# Designing a minibinder for a DUF11 domain-containing protein

A tryptophan on a β-strand is the most distinctive residue of this site on a DUF11 domain-containing protein from a Desulfobacteraceae bacterium. Around it lie nonpolar strand residues, a short helix and polar loops. All structures and outcomes here were computed, so real binding may differ.

Target sequence: MTRRYLGPFPNPGFAKQVNEVMETSLVGLISGEIGADYLGVPLGAAKGEGKVVDVWLSLGDSGRDDGDALSVELDVKINGTSCLTTKPEISGEAGAASTNKTTKEDDDTGVTQAVIDTSNNEYVAGDVFTYDLTLTRTATPTTEMANAVIVVELEPNN

Starting binder, 94 residues: SEDYKDFTKYSTPYKIAVKLIEQYIDADNMSDEEIKEELEKINSSPTIKILKNAYKDVKDVRLTLENDGDDRIVKIEIKMDDEKKKNLTLELYI

Structure prediction before any mutation:
């Protein structure tokens, strides 16, 4: 199987536009428990010029620990240099049930939204995107953090 | 066109759905029944729940297997929370 994207498309020009839009984000997935750091994980290479305009992290399970030492922090790097001035982070809550949490919105406890470093967010064709997901965990939690989605939103110049 | 604008707005959910299909569906080595079972696991997965939480105007995201003649298709449907908006569908030939 070699084809990934299809219709229904009203015309051939629309099919080309859909394929181009699918390249406006980079996605990383971690299925299951987050038991260790994920460092230097590839997200892809840039196909043209543009800039990173958003980064967000979601967990299907935010975890539960009765301390303040259960969290994950995301960094996104272009050729090894962070494109963020604030790294998004999700923390588990003491005494609270594990829930679905996202840094896409600033509307929940234990969520820090990303702030893009506008002096380091531009890319050119061939630049390599990686992420680091850093786990802070001082005890065995009641519920592990699990099921991460990592998203980098791009704005190509063309 | 309106279809392009709708797809642009929700391209990230579609990309996540496609990556889940790529991760869990090996179409050349799976029967239709095996694919259907795996898609139902994806539909109930924490990752699909993440999409509904990250996109507040999305009611549901569902992946279903359909046939187009000899071709097998995964239909990726984004169901909108607003009853006035039509559901958005993209078909991935696998």
């Amino acid at each position: 199987m070699t084809r990934r994207y299809l219709g229904p498309f009203p015309n051939p020009g629309f099919a080309k536009q859909v394929n181009e839009v699918m390249e406006t984000s980079l996605v990383g997935l971690i299925s299951g428990e987050i038991g260790a750091d994920y460092l230097g994980v590839p997200l892809g290479a840039a196909k043209g010029e543009g800039k990173v305009v958003d980064v967000w992290l979601s967990l299907g399970d935010s975890g539960r620990d009765d301390g303040d030492a259960l969290s994950v922090e995301l960094d996104v790097k272009i050729n090894g240099t962070s494109c963020l001035t604030t790294k998004p982070e999700i923390s588990g809550e003491a005494g609270a049930a594990s829930t679905n949490k996202t840094t896409k919105e600033d509307d929940d406890t234990g969520v820090t939204q990303a702030v893009i470093d506008t002096s380091n967010n531009e890319y050119v064709a061939g630049d390599v995107f990686t992420y680091d997901l850093t786990l802070t965990r001082t005890a065995t939690p009641t519920t592990e953090m699990a099921n991460a989605v990592i998203v980098v939103e791009l704005e190509p110049n063309n | 066109s309106e279809d392009y604008k709708d797809f642009t707005k929700y391209s990230t959910p579609y990309k996540i759905a496609v990556k889940l299909i790529e991760q869990y569906i090996d179409a050349d080595n799976m029967s239709d029944e095996e694919i259907k079972e795996e898609l139902e696991k994806i539909n109930s997965s924490p990752t699909i729940k993440i999409l509904k939480n990250a996109y507040k105007d999305v009611k549901d995201v569902r992946l279903t297997l359909e046939n187009d003649g000899d071709d097998r298709i995964v239909k990726i449907e984004i169901k909108m929370d607003d009853e006035k908006k039509k559901n958005l569908t993209l078909e991935l030939y696998i």

The binder's first helix lay across the target's helix and strands, its third helix reached target W56, and its last strand ran beside the target's N-terminal segment. Each mutant was made from the best design so far and compared with it.

## 1. D3Y, I16F and L20I

With D3Y, I16F and L20I in the first helix, the mutant ranked far lower and was dropped. Binder I16 had packed against target V27 and V149, and binder L20 against L29, while binder D3 had grazed F14. The mutant could not be placed reliably on the target. Crowding by the phenylalanine was one possible cause, but no mutation was isolated.

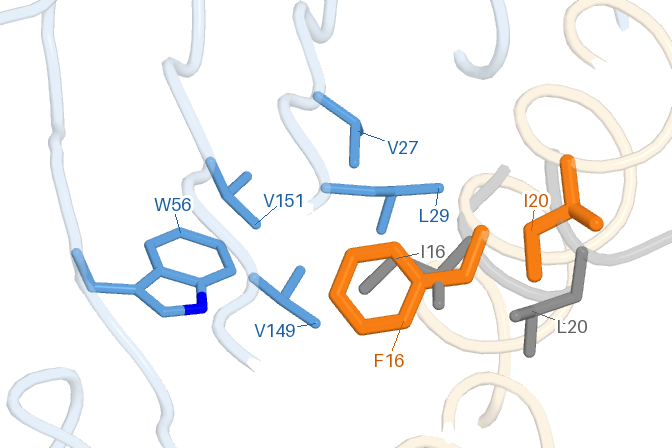
I16F and L20I near target V27, L29 and V149, with old side chains in gray, new ones in orange and target residues in blue. Only one of the repeated predictions is pictured each time, with dashes for its possible hydrogen bonds; some don't hold up in repeat predictions, and the text doesn't count them.

## 2. I16V

I16V came out behind in the prediction, so isoleucine stayed. The shorter side chain left target V27 and V149 for L29, and binder T12 lost its hydrogen bond to target E153. Isoleucine's extra carbon probably helped fill the space between the target's valines.

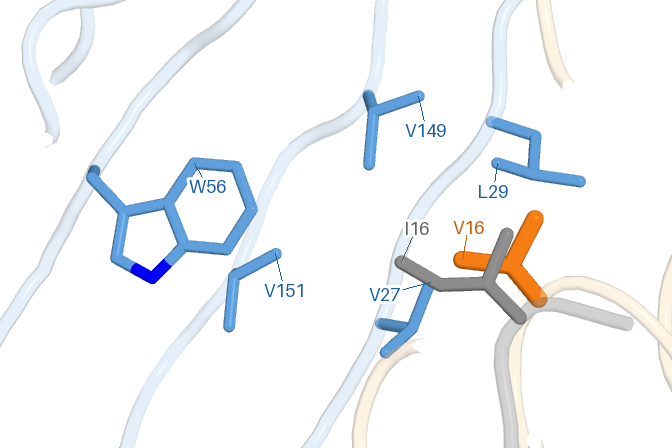
I16V with target V27, L29 and V149.

## 3. T47I, A54E and I94S

Together, T47I, A54E and I94S ranked about level with the starting design and were not kept. In the third helix, binder I47 gained packing on target N147 and V149. Binder E54 still touched W56, but traded alanine's backbone hydrogen bond to target K104 for bonds to S58 and T102. Binder position 94 had little contact in either form. Gains and losses may have cancelled.

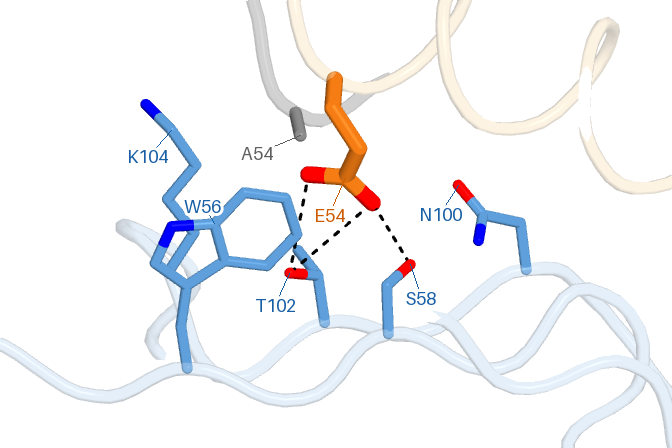
A54E with target W56, S58, T102 and K104.

## 4. N53H

N53H, in the third helix, was superior by the score and became the best design so far. The asparagine had reached only target N100. Histidine hydrogen-bonded to the N100 backbone and to D108, and packed along the loop from N100 to T102. Its ring can donate and accept hydrogen bonds while offering a flat face, which likely suited this polar loop.

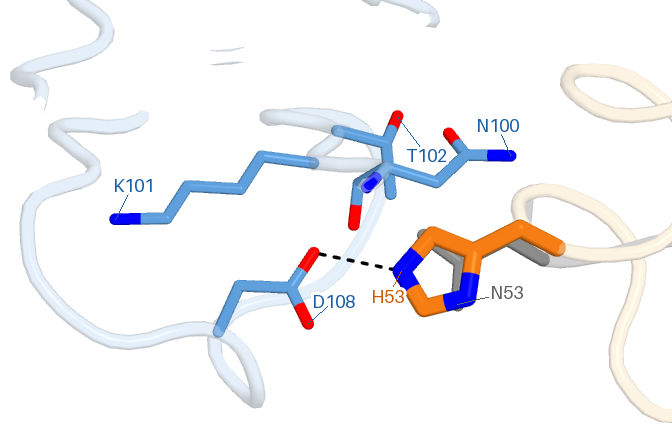
N53H with target N100, K101, T102 and D108.

## 5. Y4L, K49D, I50A and E91F

The combination of Y4L, K49D, I50A and E91F ranked higher and was carried forward. Binder L4 kept the tyrosine's contacts with target F14 and Q17 but not V21. Binder A50 gave up isoleucine's packing on target S58 to G60 and V149, and made a backbone hydrogen bond to N100, as binder K49 had before.

On the last strand, binder E91 had only skimmed the target, whereas F91 packed on L6 and G7 and paired with the L6 backbone. Phenylalanine favors strands and may have supported this pairing, though credit could not be divided among the mutations.

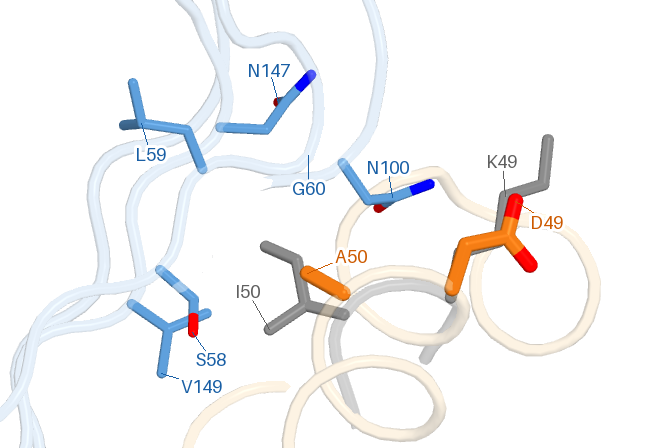
I50A and K49D with target S58, G60, N100 and V149.

## 6. D3L, D60E and R62N

D3L, D60E and R62N together came out ahead, making this mutant the best design so far. Binder D3 had rested on target F14, while L3 only brushed L6 and G7. Binder positions 60 and 62, on the first strand, had no lasting target contact before or after. Binder V18 gained target M22, and binder L90 lost F9. These shifts did not clearly explain the gain.

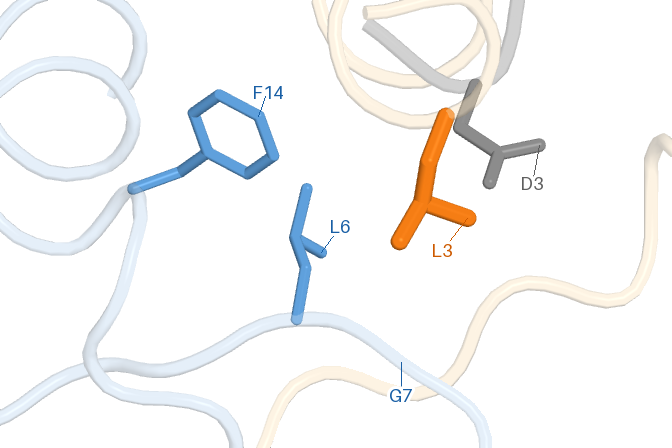
D3L with target L6, G7 and F14.

## 7. L3V, E22Q, A54V and L92H

The mutant carrying L3V, E22Q, A54V and L92H was far inferior by the score and was discarded. Binder V3 reached target F14 and binder H92 reached R4, which binder position 22 no longer touched. Binder V54 stayed against W56 and T102 but lacked the backbone hydrogen bond to K104, and binder T12 lost its bond to E153. Valine's branching suits helices poorly, though any of the mutations could have contributed.

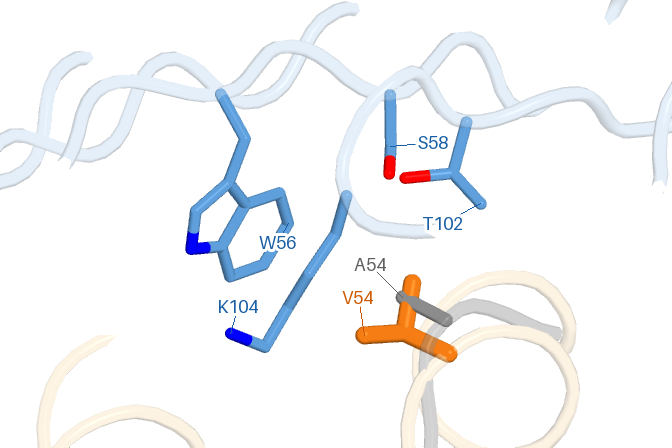
A54V with target W56, T102 and K104.

## 8. A54E

On its own, A54E ranked far lower, and alanine was retained. Glutamate hydrogen-bonded to target S58 but lost the packing on W56 and the backbone bond to K104. Further away, binder F7 lost target V21 and M22, suggesting a shifted pose. The same mutation had been tolerated in mutant 3, where it kept W56, so its cost apparently depended on the surrounding residues.

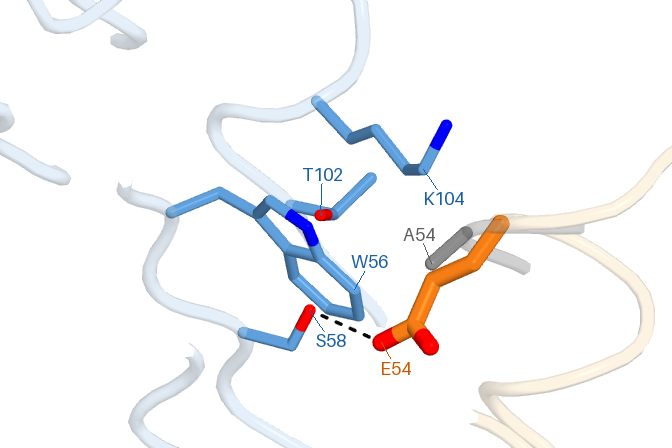
A54E with target W56, S58, T102 and K104.

## 9. S1K

S1K, at the binder's N-terminus, was expected to hurt and was not adopted. Serine had lightly touched target F14, and lysine found no stable partner. The binder's last strand gained backbone bonds to target Y5 and G7, while binder V18 lost M22. The contacts offered no clear reason for the decline.

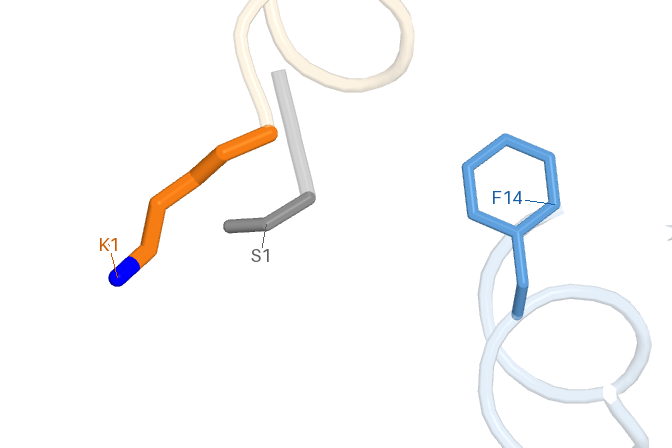
S1K with target F14.

## 10. F7M

F7M came out behind, so phenylalanine remained in the first helix. Its ring had nestled among target L6, V18, V21 and M22, whereas methionine held only V18 and M22. A narrow, flexible chain probably covered this greasy patch less well.

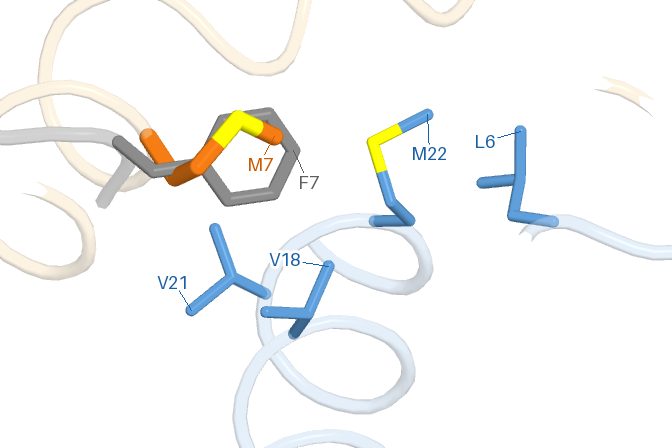
F7M with target L6, V18, V21 and M22.

## 11. T89L

T89L, on the last strand, was inferior by the score and was set aside. Binder T89 had made a backbone hydrogen bond with target G7, but leucine merely grazed G7 and P8. Threonine's stronger preference for strands may have held the backbone in position to pair.

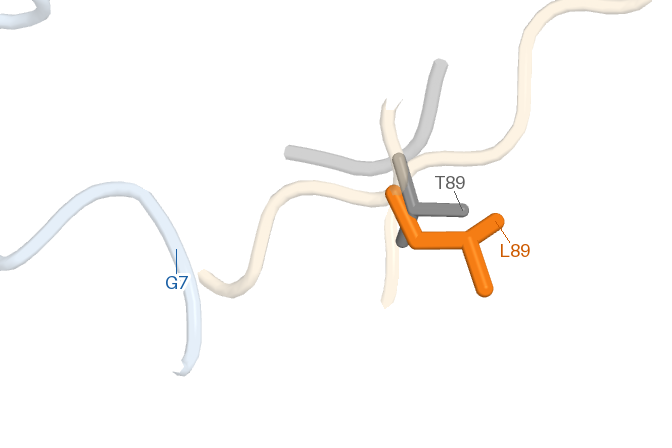
T89L with target G7.

## 12. F7Y, K15E and Q23E

Combining F7Y, K15E and Q23E in the first helix was expected to hurt greatly, and none was kept. Binder Y7 touched target F14 and V18 but lost L6, V21 and M22. Binder K15 had hydrogen-bonded to the backbone of target M22 and S25, whereas E15 only packed there. Glutamate normally cannot donate to backbone carbonyls as lysine does. Binder position 23 also lost its bond to target S31. Each loss was a plausible contributor.

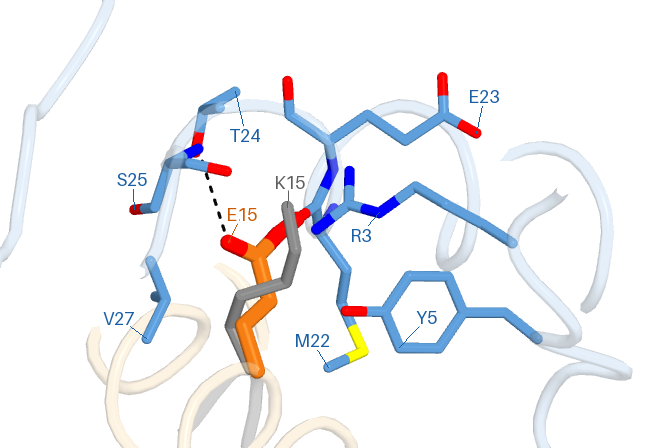
K15E with target M22, S25 and V27.

## 13. Y24N, H53N, A54K and F91E

With Y24N, H53N, A54K and F91E, the design ranked far lower and was not carried forward. Binder N24 lost tyrosine's hydrogen bond to target S31, and binder N53 retreated to N100 alone, consistent with mutant 4. Binder K54 left W56 and put its positive charge near target K104. Binder E91 paired with the G7 backbone but lost phenylalanine's packing on Y5, F9 and P10. The penalty may have been spread across these sites.

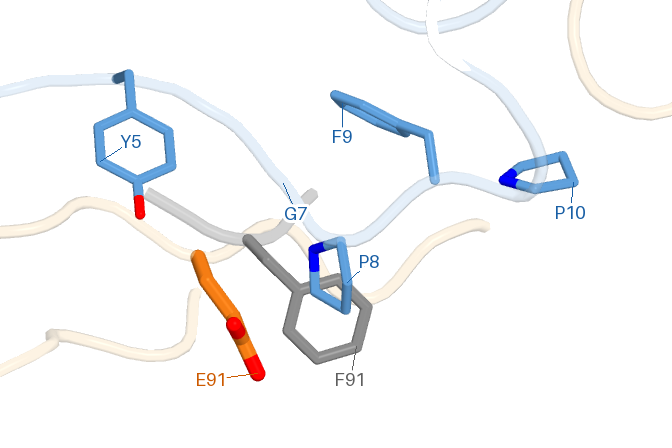
F91E with target Y5, G7, P8, F9 and P10.

## 14. F7W, L20I and A54L

F7W, L20I and A54L together came out far behind and were dropped. Binder W7 touched target F9 and V18 but lost L6, V21 and M22. Binder I20 kept L29. Binder L54 retained W56 and the K104 backbone bond and added S58 and V149, yet binder H53 lost its packing on target D108, and binder Y55 its packing on K104. The larger side chains may have displaced their neighbors, though none was isolated.

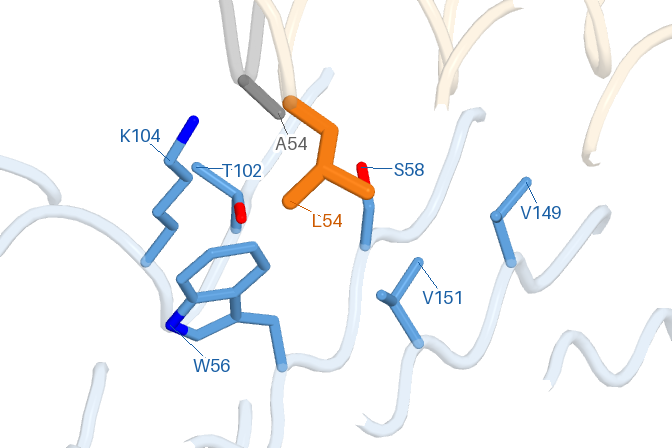
A54L with target W56, S58, K104 and V149.

## 15. L4A

L4A, in the first helix, was inferior by the score, so leucine stayed. In the best design so far it had packed on target Q17 and V18, while alanine only brushed V21. A methyl group was probably too short to reach the target's helix properly.

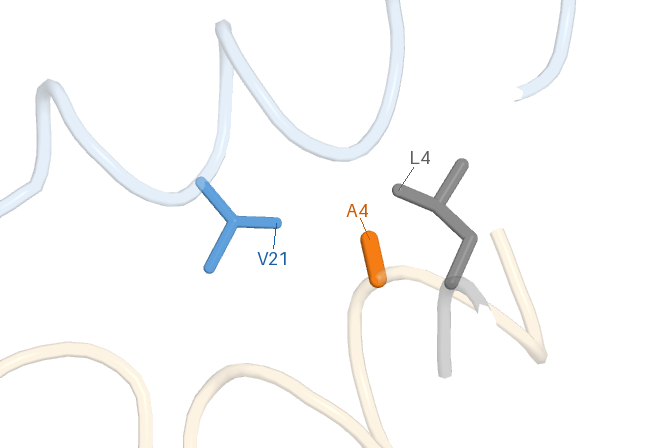
L4A with target V21, the old binder laid onto the new pose.

## The best design

Mutant 6 was the best overall, ranking far higher than the start with a confidently predicted interface. It carried D3L, Y4L, K49D, I50A, N53H, D60E, R62N and E91F.

Its sequence: SELLKDFTKYSTPYKIAVKLIEQYIDADNMSDEEIKEELEKINSSPTIDALKHAYKDVKEVNLTLENDGDDRIVKIEIKMDDEKKKNLTLFLYI

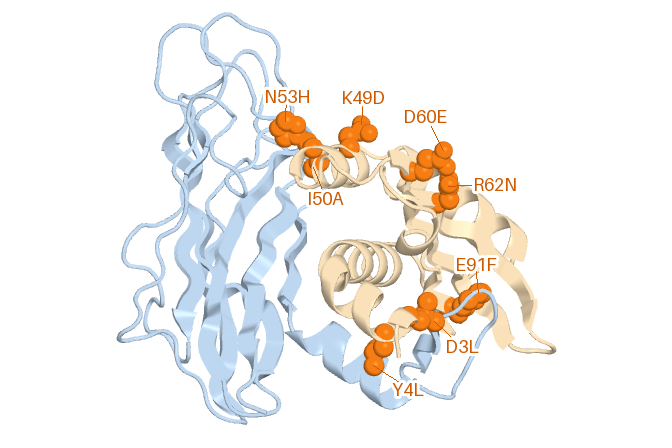
The final complex, with the target pale blue, the binder pale orange and side chains that differ from the start as orange spheres.

## What this target wants from a binder

The predictions favored nonpolar side chains of the right size on the binder's first helix: leucine at 4 against target Q17 and V18, phenylalanine at 7 among L6, V18, V21 and M22, and isoleucine at 16 over V27 and V149. Beside them, binder K15 hydrogen-bonded to the target backbone, T12 to E153, and Q23 and Y24 to S31, although these were never mutated singly.

On the third helix, they favored histidine at 53 for target N100 to T102 and D108, and a small alanine at 54 against W56. On the last strand, they favored residues suited to pairing with the target's N-terminal backbone, including threonine at 89 and, less certainly, phenylalanine at 91.

The predictions argued against shortening binder positions 4 or 16, replacing F7, or putting lysine at 1 or leucine at 89. Larger residues at 54 and glutamate at 15 also looked risky, though most of that evidence came from combined mutations.